The binding site on thaumatin-like pathogenesis-related protein 2 from oat (Avena sativa) posed a mixed chemical problem. Its strands and loops placed acidic and basic side chains among aromatic and aliphatic ones, so a binder had to cover nonpolar surface without leaving buried charges unpaired. A series of variants of a helical, 94-residue minibinder was ranked against this site. All structures and effects on binding described here were computed, and none was measured in a laboratory.

Target sequence: ATFRITNNCGFTVWPAGIPVGGGFQLNSKQSSNINVPAGTSAGRIWGRTGCSFNNGRGSCATGDCAGALSCTLSGQPATLAEYTIGGSQDFYDISVIDGYNLAMDFSCSTGVALKCRDANCPDAYHHPNDVATHACNGNSNYQITFCP

Starting binder sequence: SEEEKQELREAFAEALDIGQELVGSGLASSDDPEERPAFQERLLQNRHQVMMSARMLELLGVESAEEEELLARAEEMFGRFEENRQAIREADAQ

In the starting model, binder helix 2 supplied most of the interface, with support from helices 1 and 3. Each variant was made from the running best and compared with it.

## Variant 1: E41W and R55S

Together, E41W and R55S in helix 2 were predicted to destabilize binding. Binder E41 had rested against target L73 and hydrogen-bonded to target S74, whereas the tryptophan lay against target I18 and P19. The short serine stayed beside target V131 and T133, but its hydrogen bonds went to the backbone of target A132 and T133, where the arginine's had reached N129 and D130. Neither swap could be blamed alone, and the starting design was retained.

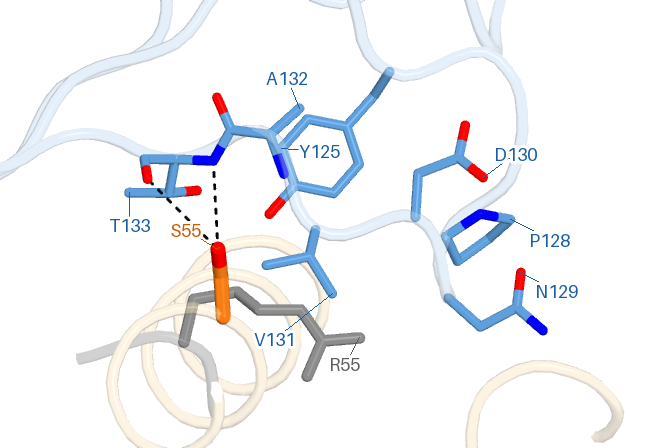
R55S near target N129, D130, V131 and T133, with the old side chain in gray, the new one in orange and target residues in blue. These views use one predicted model apiece and draw its polar contacts as dashes; only those that persist from model to model count as bonds in the text.

## Variant 2: Q45W and M52Y

The variant with Q45W and M52Y behaved in the model as a severely compromised binder and was dropped. In helix 2, Q45 had hydrogen-bonded to target R44, and M52 had lain across target strand residues E82, Y83 and T84. The aromatic replacements may have been too bulky, but no reliable complex emerged in which to check this.

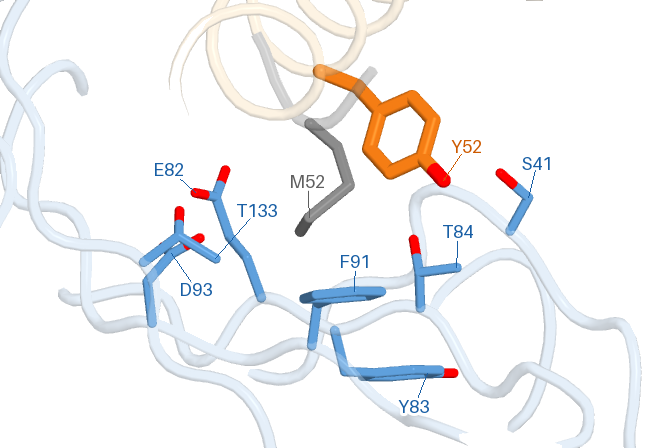
M52Y with target E82, Y83, T84 and F91.

## Variant 3: F78T

The F78T variant was expected to show stronger binding and became the running best. In helix 3, the phenylalanine had touched target P128 and N129, while the threonine met only P128. Elsewhere, binder R55 gained salt bridges to target E82 and D93, although binder E41 lost its hydrogen bonding to target S74. Removing the ring may have let helix 2 settle against the acidic pair.

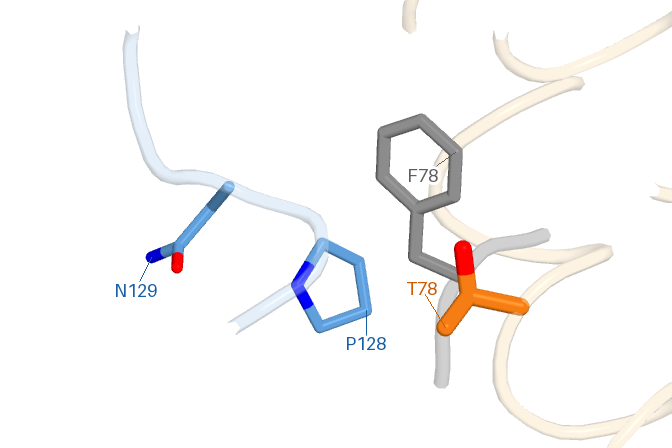
F78T beside target P128 and N129.

## Variant 4: R47N and M52Y

In this binder, R47N with M52Y sharply reduced predicted binding, and neither was kept. R47N removed the helix 2 charge that had paired with target D98, and M52Y replaced a flexible side chain with a rigid ring. The binder could not be placed with confidence. Both variants containing M52Y fared badly, which cast suspicion on the tyrosine without isolating it.

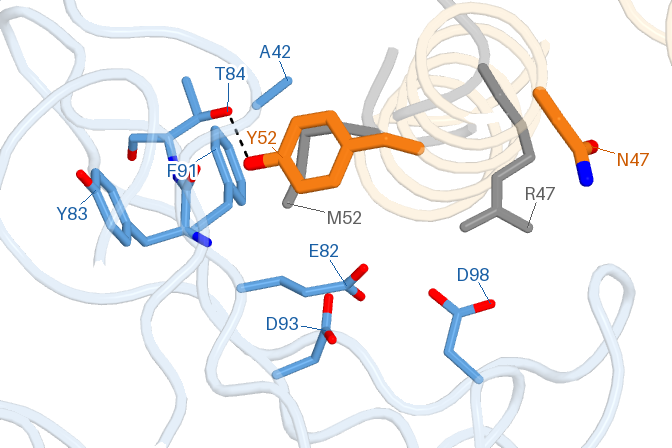
M52Y and R47N with target E82, Y83, T84 and D98.

## Variant 5: E58V

E58V was predicted to stabilize binding and was carried forward. Neither side chain at this helix 2 position touched the target consistently, so contacts did not explain the gain. Shedding a negative charge near a site with several acidic residues was one possible reason.

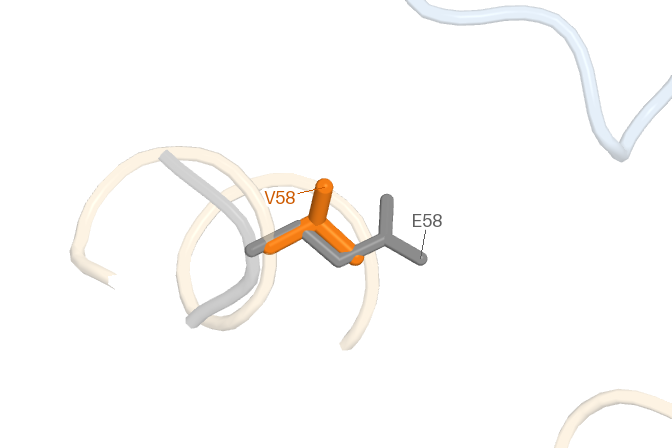
E58V, with no target residue close enough to be drawn.

## Variant 6: Q45D

Variant Q45D behaved in the model as an equivalent of the running best and was not adopted. The hydrogen bond to target R44 became a salt bridge. The cost of stripping water from charged groups may have offset their attraction.

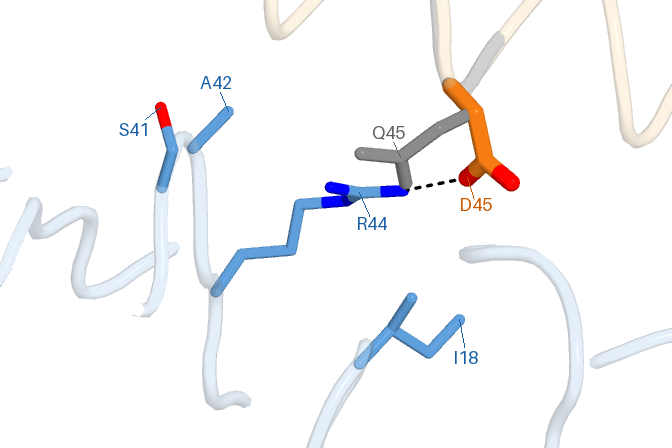
Q45D with target S41, A42 and R44.

## Variant 7: L59H and R85M

The variant with L59H and R85M was expected to bind far more weakly than the running best and was discarded. In helix 2, the histidine kept the leucine's contacts with target F91, H134 and A135 and hydrogen-bonded to the backbone of target T133. In helix 3, the methionine lost the arginine's salt bridge to target D98 and only grazed target Q76. The lost charge pair, the added polarity beside F91, or both could have been responsible.

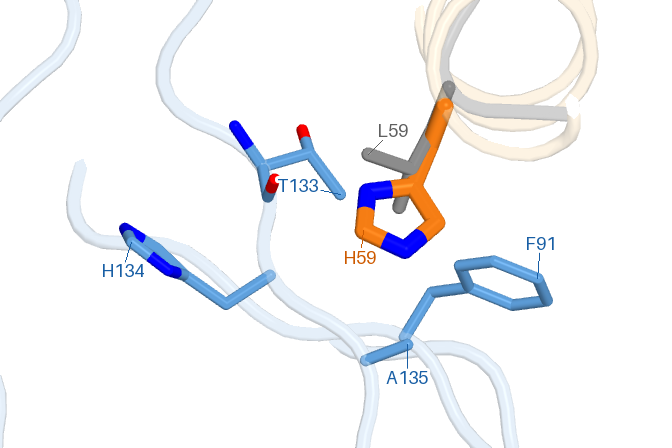
L59H with target F91, T133, H134 and A135.

## Variant 8: Q45D and Q49E

Combining Q45D and Q49E boosted predicted binding, and both entered the running best. Binder D45 again paired with target R44. One helical turn away, E49 preserved the glutamine's contact with target A42 and added a hydrogen bond to target S41. Since Q45D alone had been neutral, the gain probably came from Q49E, by itself or in concert with the aspartate.

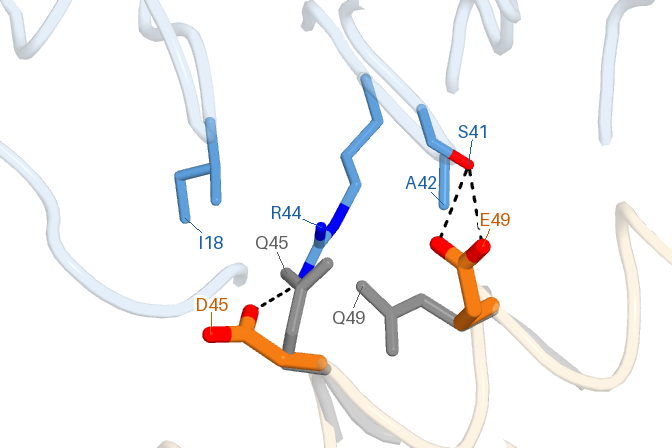
Q45D and Q49E with target S41, A42 and R44.

## Variant 9: Q40A and M56R

The helix 2 swaps Q40A and M56R were computed to be strongly destabilizing for binding and were rejected. The alanine lost the glutamine's contact with target L73. The arginine lay against target T84 and F91, as the methionine had, but brought a charge onto a largely nonpolar patch. That mismatch was a plausible cause, though not separable from Q40A.

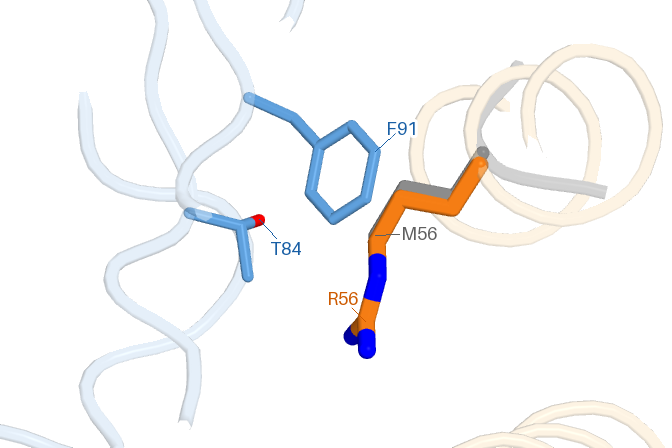
M56R beside target T84 and F91.

## Variant 10: P37R

Variant P37R was modelled as a binder comparable to the running best, which stayed in place. The helix 2 proline had made no lasting contact, and the arginine came near the like charge of target R57. Binder R89 meanwhile gained a hydrogen bond to target Q76, so any repulsion may have been weak or compensated.

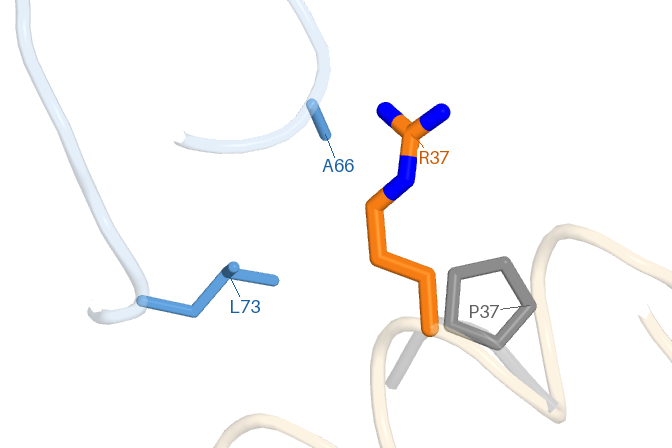
P37R with target A66 and L73.

## Variant 11: T78Y

The T78Y variant was expected to show weaker binding than the running best, so the threonine stayed. Both side chains touched target P128, and the contacts offered no clear cause. Threonine had now outranked both phenylalanine and tyrosine, suggesting that a large ring fitted poorly beside this target loop.

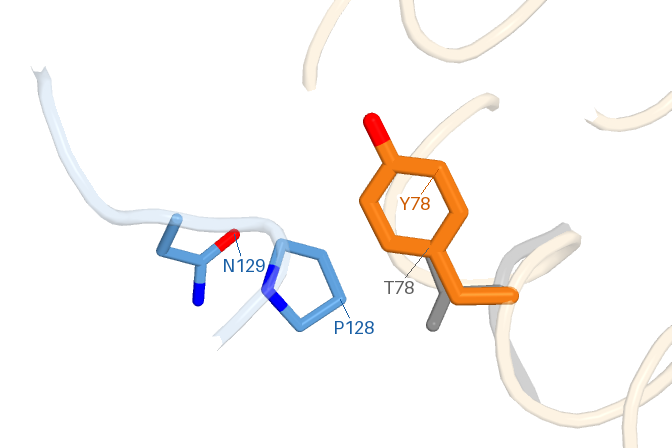
T78Y beside target P128 and N129.

## Variant 12: H48Q

In this binder, H48Q greatly reduced predicted binding and was not kept. Like the histidine, the glutamine in the middle of helix 2 lay against target R44, and it added contact with target A42 and a hydrogen bond to target E82. However, binder Q40 and E41 lost their hold on the target loop bearing T72 and L73. The local gains may have come at the cost of fit farther along the helix.

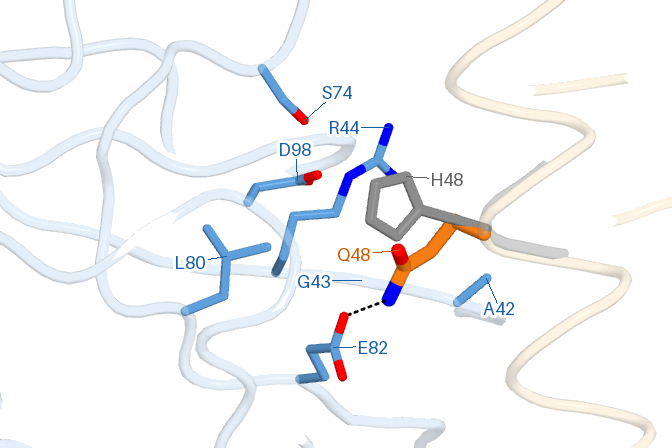
H48Q with target A42, R44 and E82.

## Variant 13: R89S

R89S was predicted to be highly destabilizing for binding, and the arginine was retained. This helix 3 residue had only brushed target Q76, and the serine made no persistent contact, a difference too small to explain the result. Binder E41 also came away from target T72 and L73, and binder M52 from target E82, which suggested an indirect effect on how the binder sat.

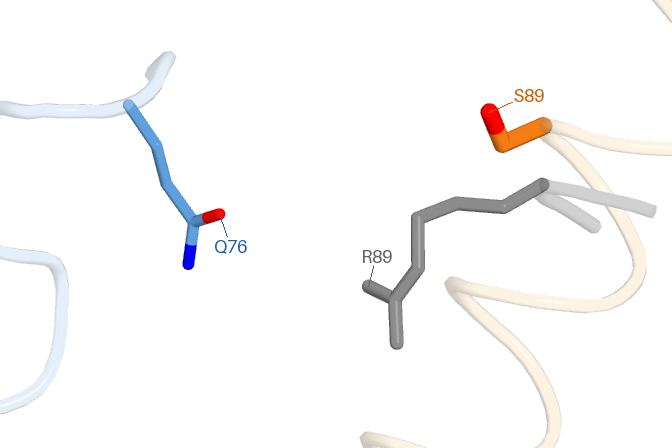
R89S near target Q76.

## Variant 14: E4Y

Variant E4Y behaved in the model as an improved binder and became the running best. In helix 1, the glutamate's hydrogen bond to target S88 gave way to packing of the tyrosine against target F91. The ring probably extended the nonpolar cover that binder M56 and L59 gave that residue.

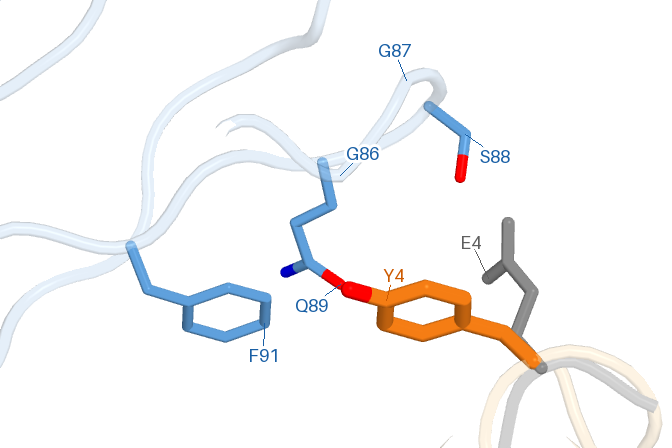
E4Y with target S88, Q89 and F91.

## Variant 15: Q40Y

The Q40Y variant was expected to bind slightly more weakly than the running best and was set aside. The glutamine had rested on target L73, whereas the tyrosine only skimmed target L73 and Q76. The larger side chain apparently found no snug fit on this loop.

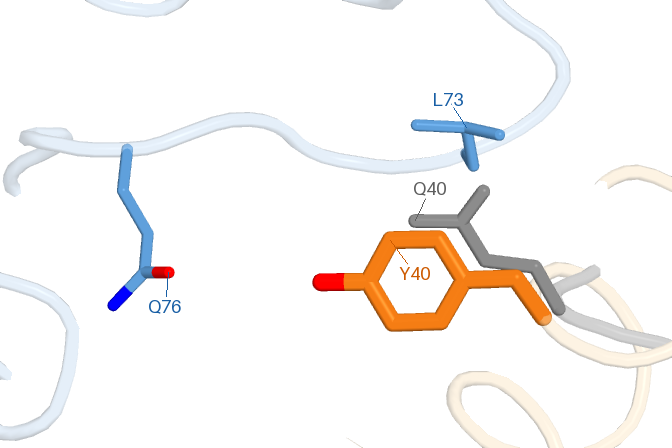
Q40Y beside target L73 and Q76.

## Variant 16: Y4T and M52A

Pairing Y4T with M52A left predicted binding essentially unaltered, and the running best stood. The threonine lost the tyrosine's contact with target F91, and the alanine touched target A42 but no longer E82, Y83 or T84. The contacts did not explain why these losses were tolerated, and opposing effects of the swaps could not be excluded.

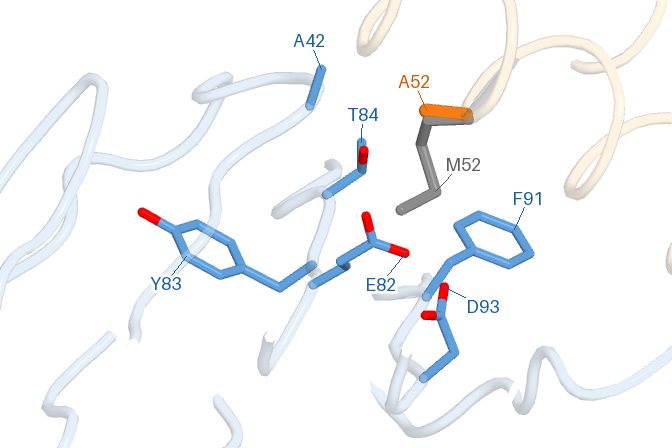
M52A with target A42, E82, Y83 and T84.

## Variant 17: H48A and R55K

H48A with R55K was predicted to be slightly stabilizing for binding, and both were carried forward. The alanine still touched target R44 but lacked the hydrogen bond to target E82 that the histidine made in the running best. The lysine preserved the salt bridges to target E82 and D93 and the contact with target Y125, while binder V58 gained contact with target V131. Smaller side chains may have eased the fit, but neither swap was tested alone.

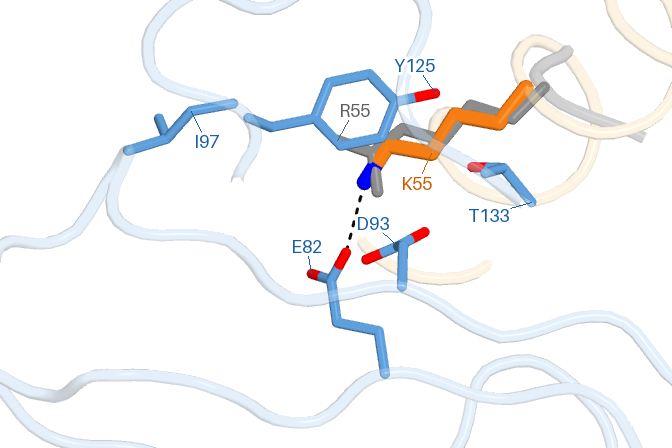
R55K with target E82, D93 and Y125.

## Variant 18: K55Y

Variant K55Y was modelled as a badly compromised binder, and the lysine was kept. The salt bridges to target E82 and D93 disappeared, and the binder docked differently, with the tyrosine against target C65, A66 and L73 and hydrogen-bonded to the backbone of target S74. The positive charge had probably helped to fix the original orientation.

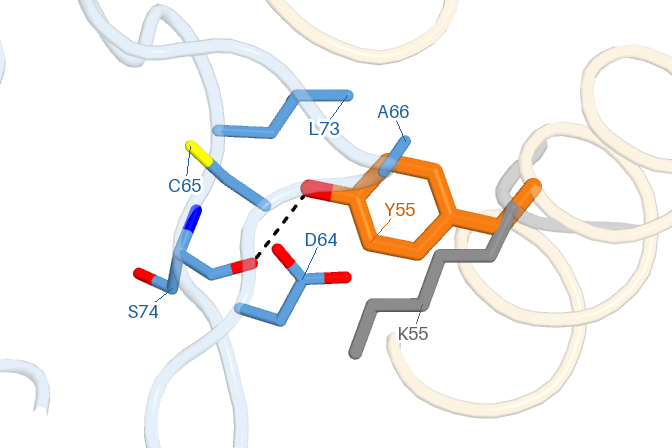
K55Y, with the old binder laid onto the new pose, near target C65, A66, L73 and S74.

## The final design and the target's preferences

The best design overall was variant 17, which carried E4Y, Q45D, H48A, Q49E, R55K, E58V and F78T. Its predicted binding was far better than that of the start, and its interface was modelled with confidence.

Final binder sequence: SEEYKQELREAFAEALDIGQELVGSGLASSDDPEERPAFQERLLDNRAEVMMSAKMLVLLGVESAEEEELLARAEEMTGRFEENRQAIREADAQ

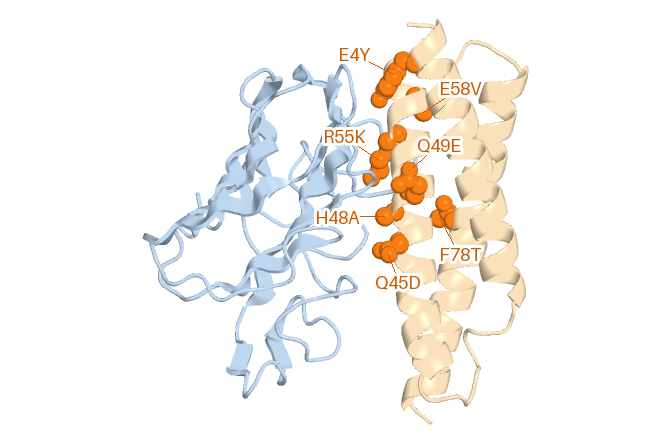
The whole final complex, with the target in pale blue, the binder in pale orange and the side chains that differ from the start as orange spheres.

The predictions favored a binder whose charges complemented the site: lysine or arginine at position 55 for target E82 and D93, and arginines at 47 and 85 for target D98. Acidic residues at binder positions 45 and 49, facing target R44 and S41, were favored as a pair. Beside these polar contacts, binder Y4, M56, L59 and L60 covered target F91 with aromatic and aliphatic surface, although Y4 could be given up when M52 was also shortened. Binder Q40 and E41 held the target loop at T72 and L73.

The predictions also favored modest size at several binder positions, with threonine preferred at 78, methionine or alanine accepted at 52, and alanine accepted at 48 alongside K55. Valine at 58 and arginine at 89 were preferred for reasons the contacts left unclear. Single swaps argued against aromatic rings at 55 and 78, glutamine at 48, serine at 89 and, mildly, tyrosine at 40. Paired swaps argued, less directly, against tyrosine at 52, charged or polar residues at 56 and 59, and removing either arginine that faced target D98.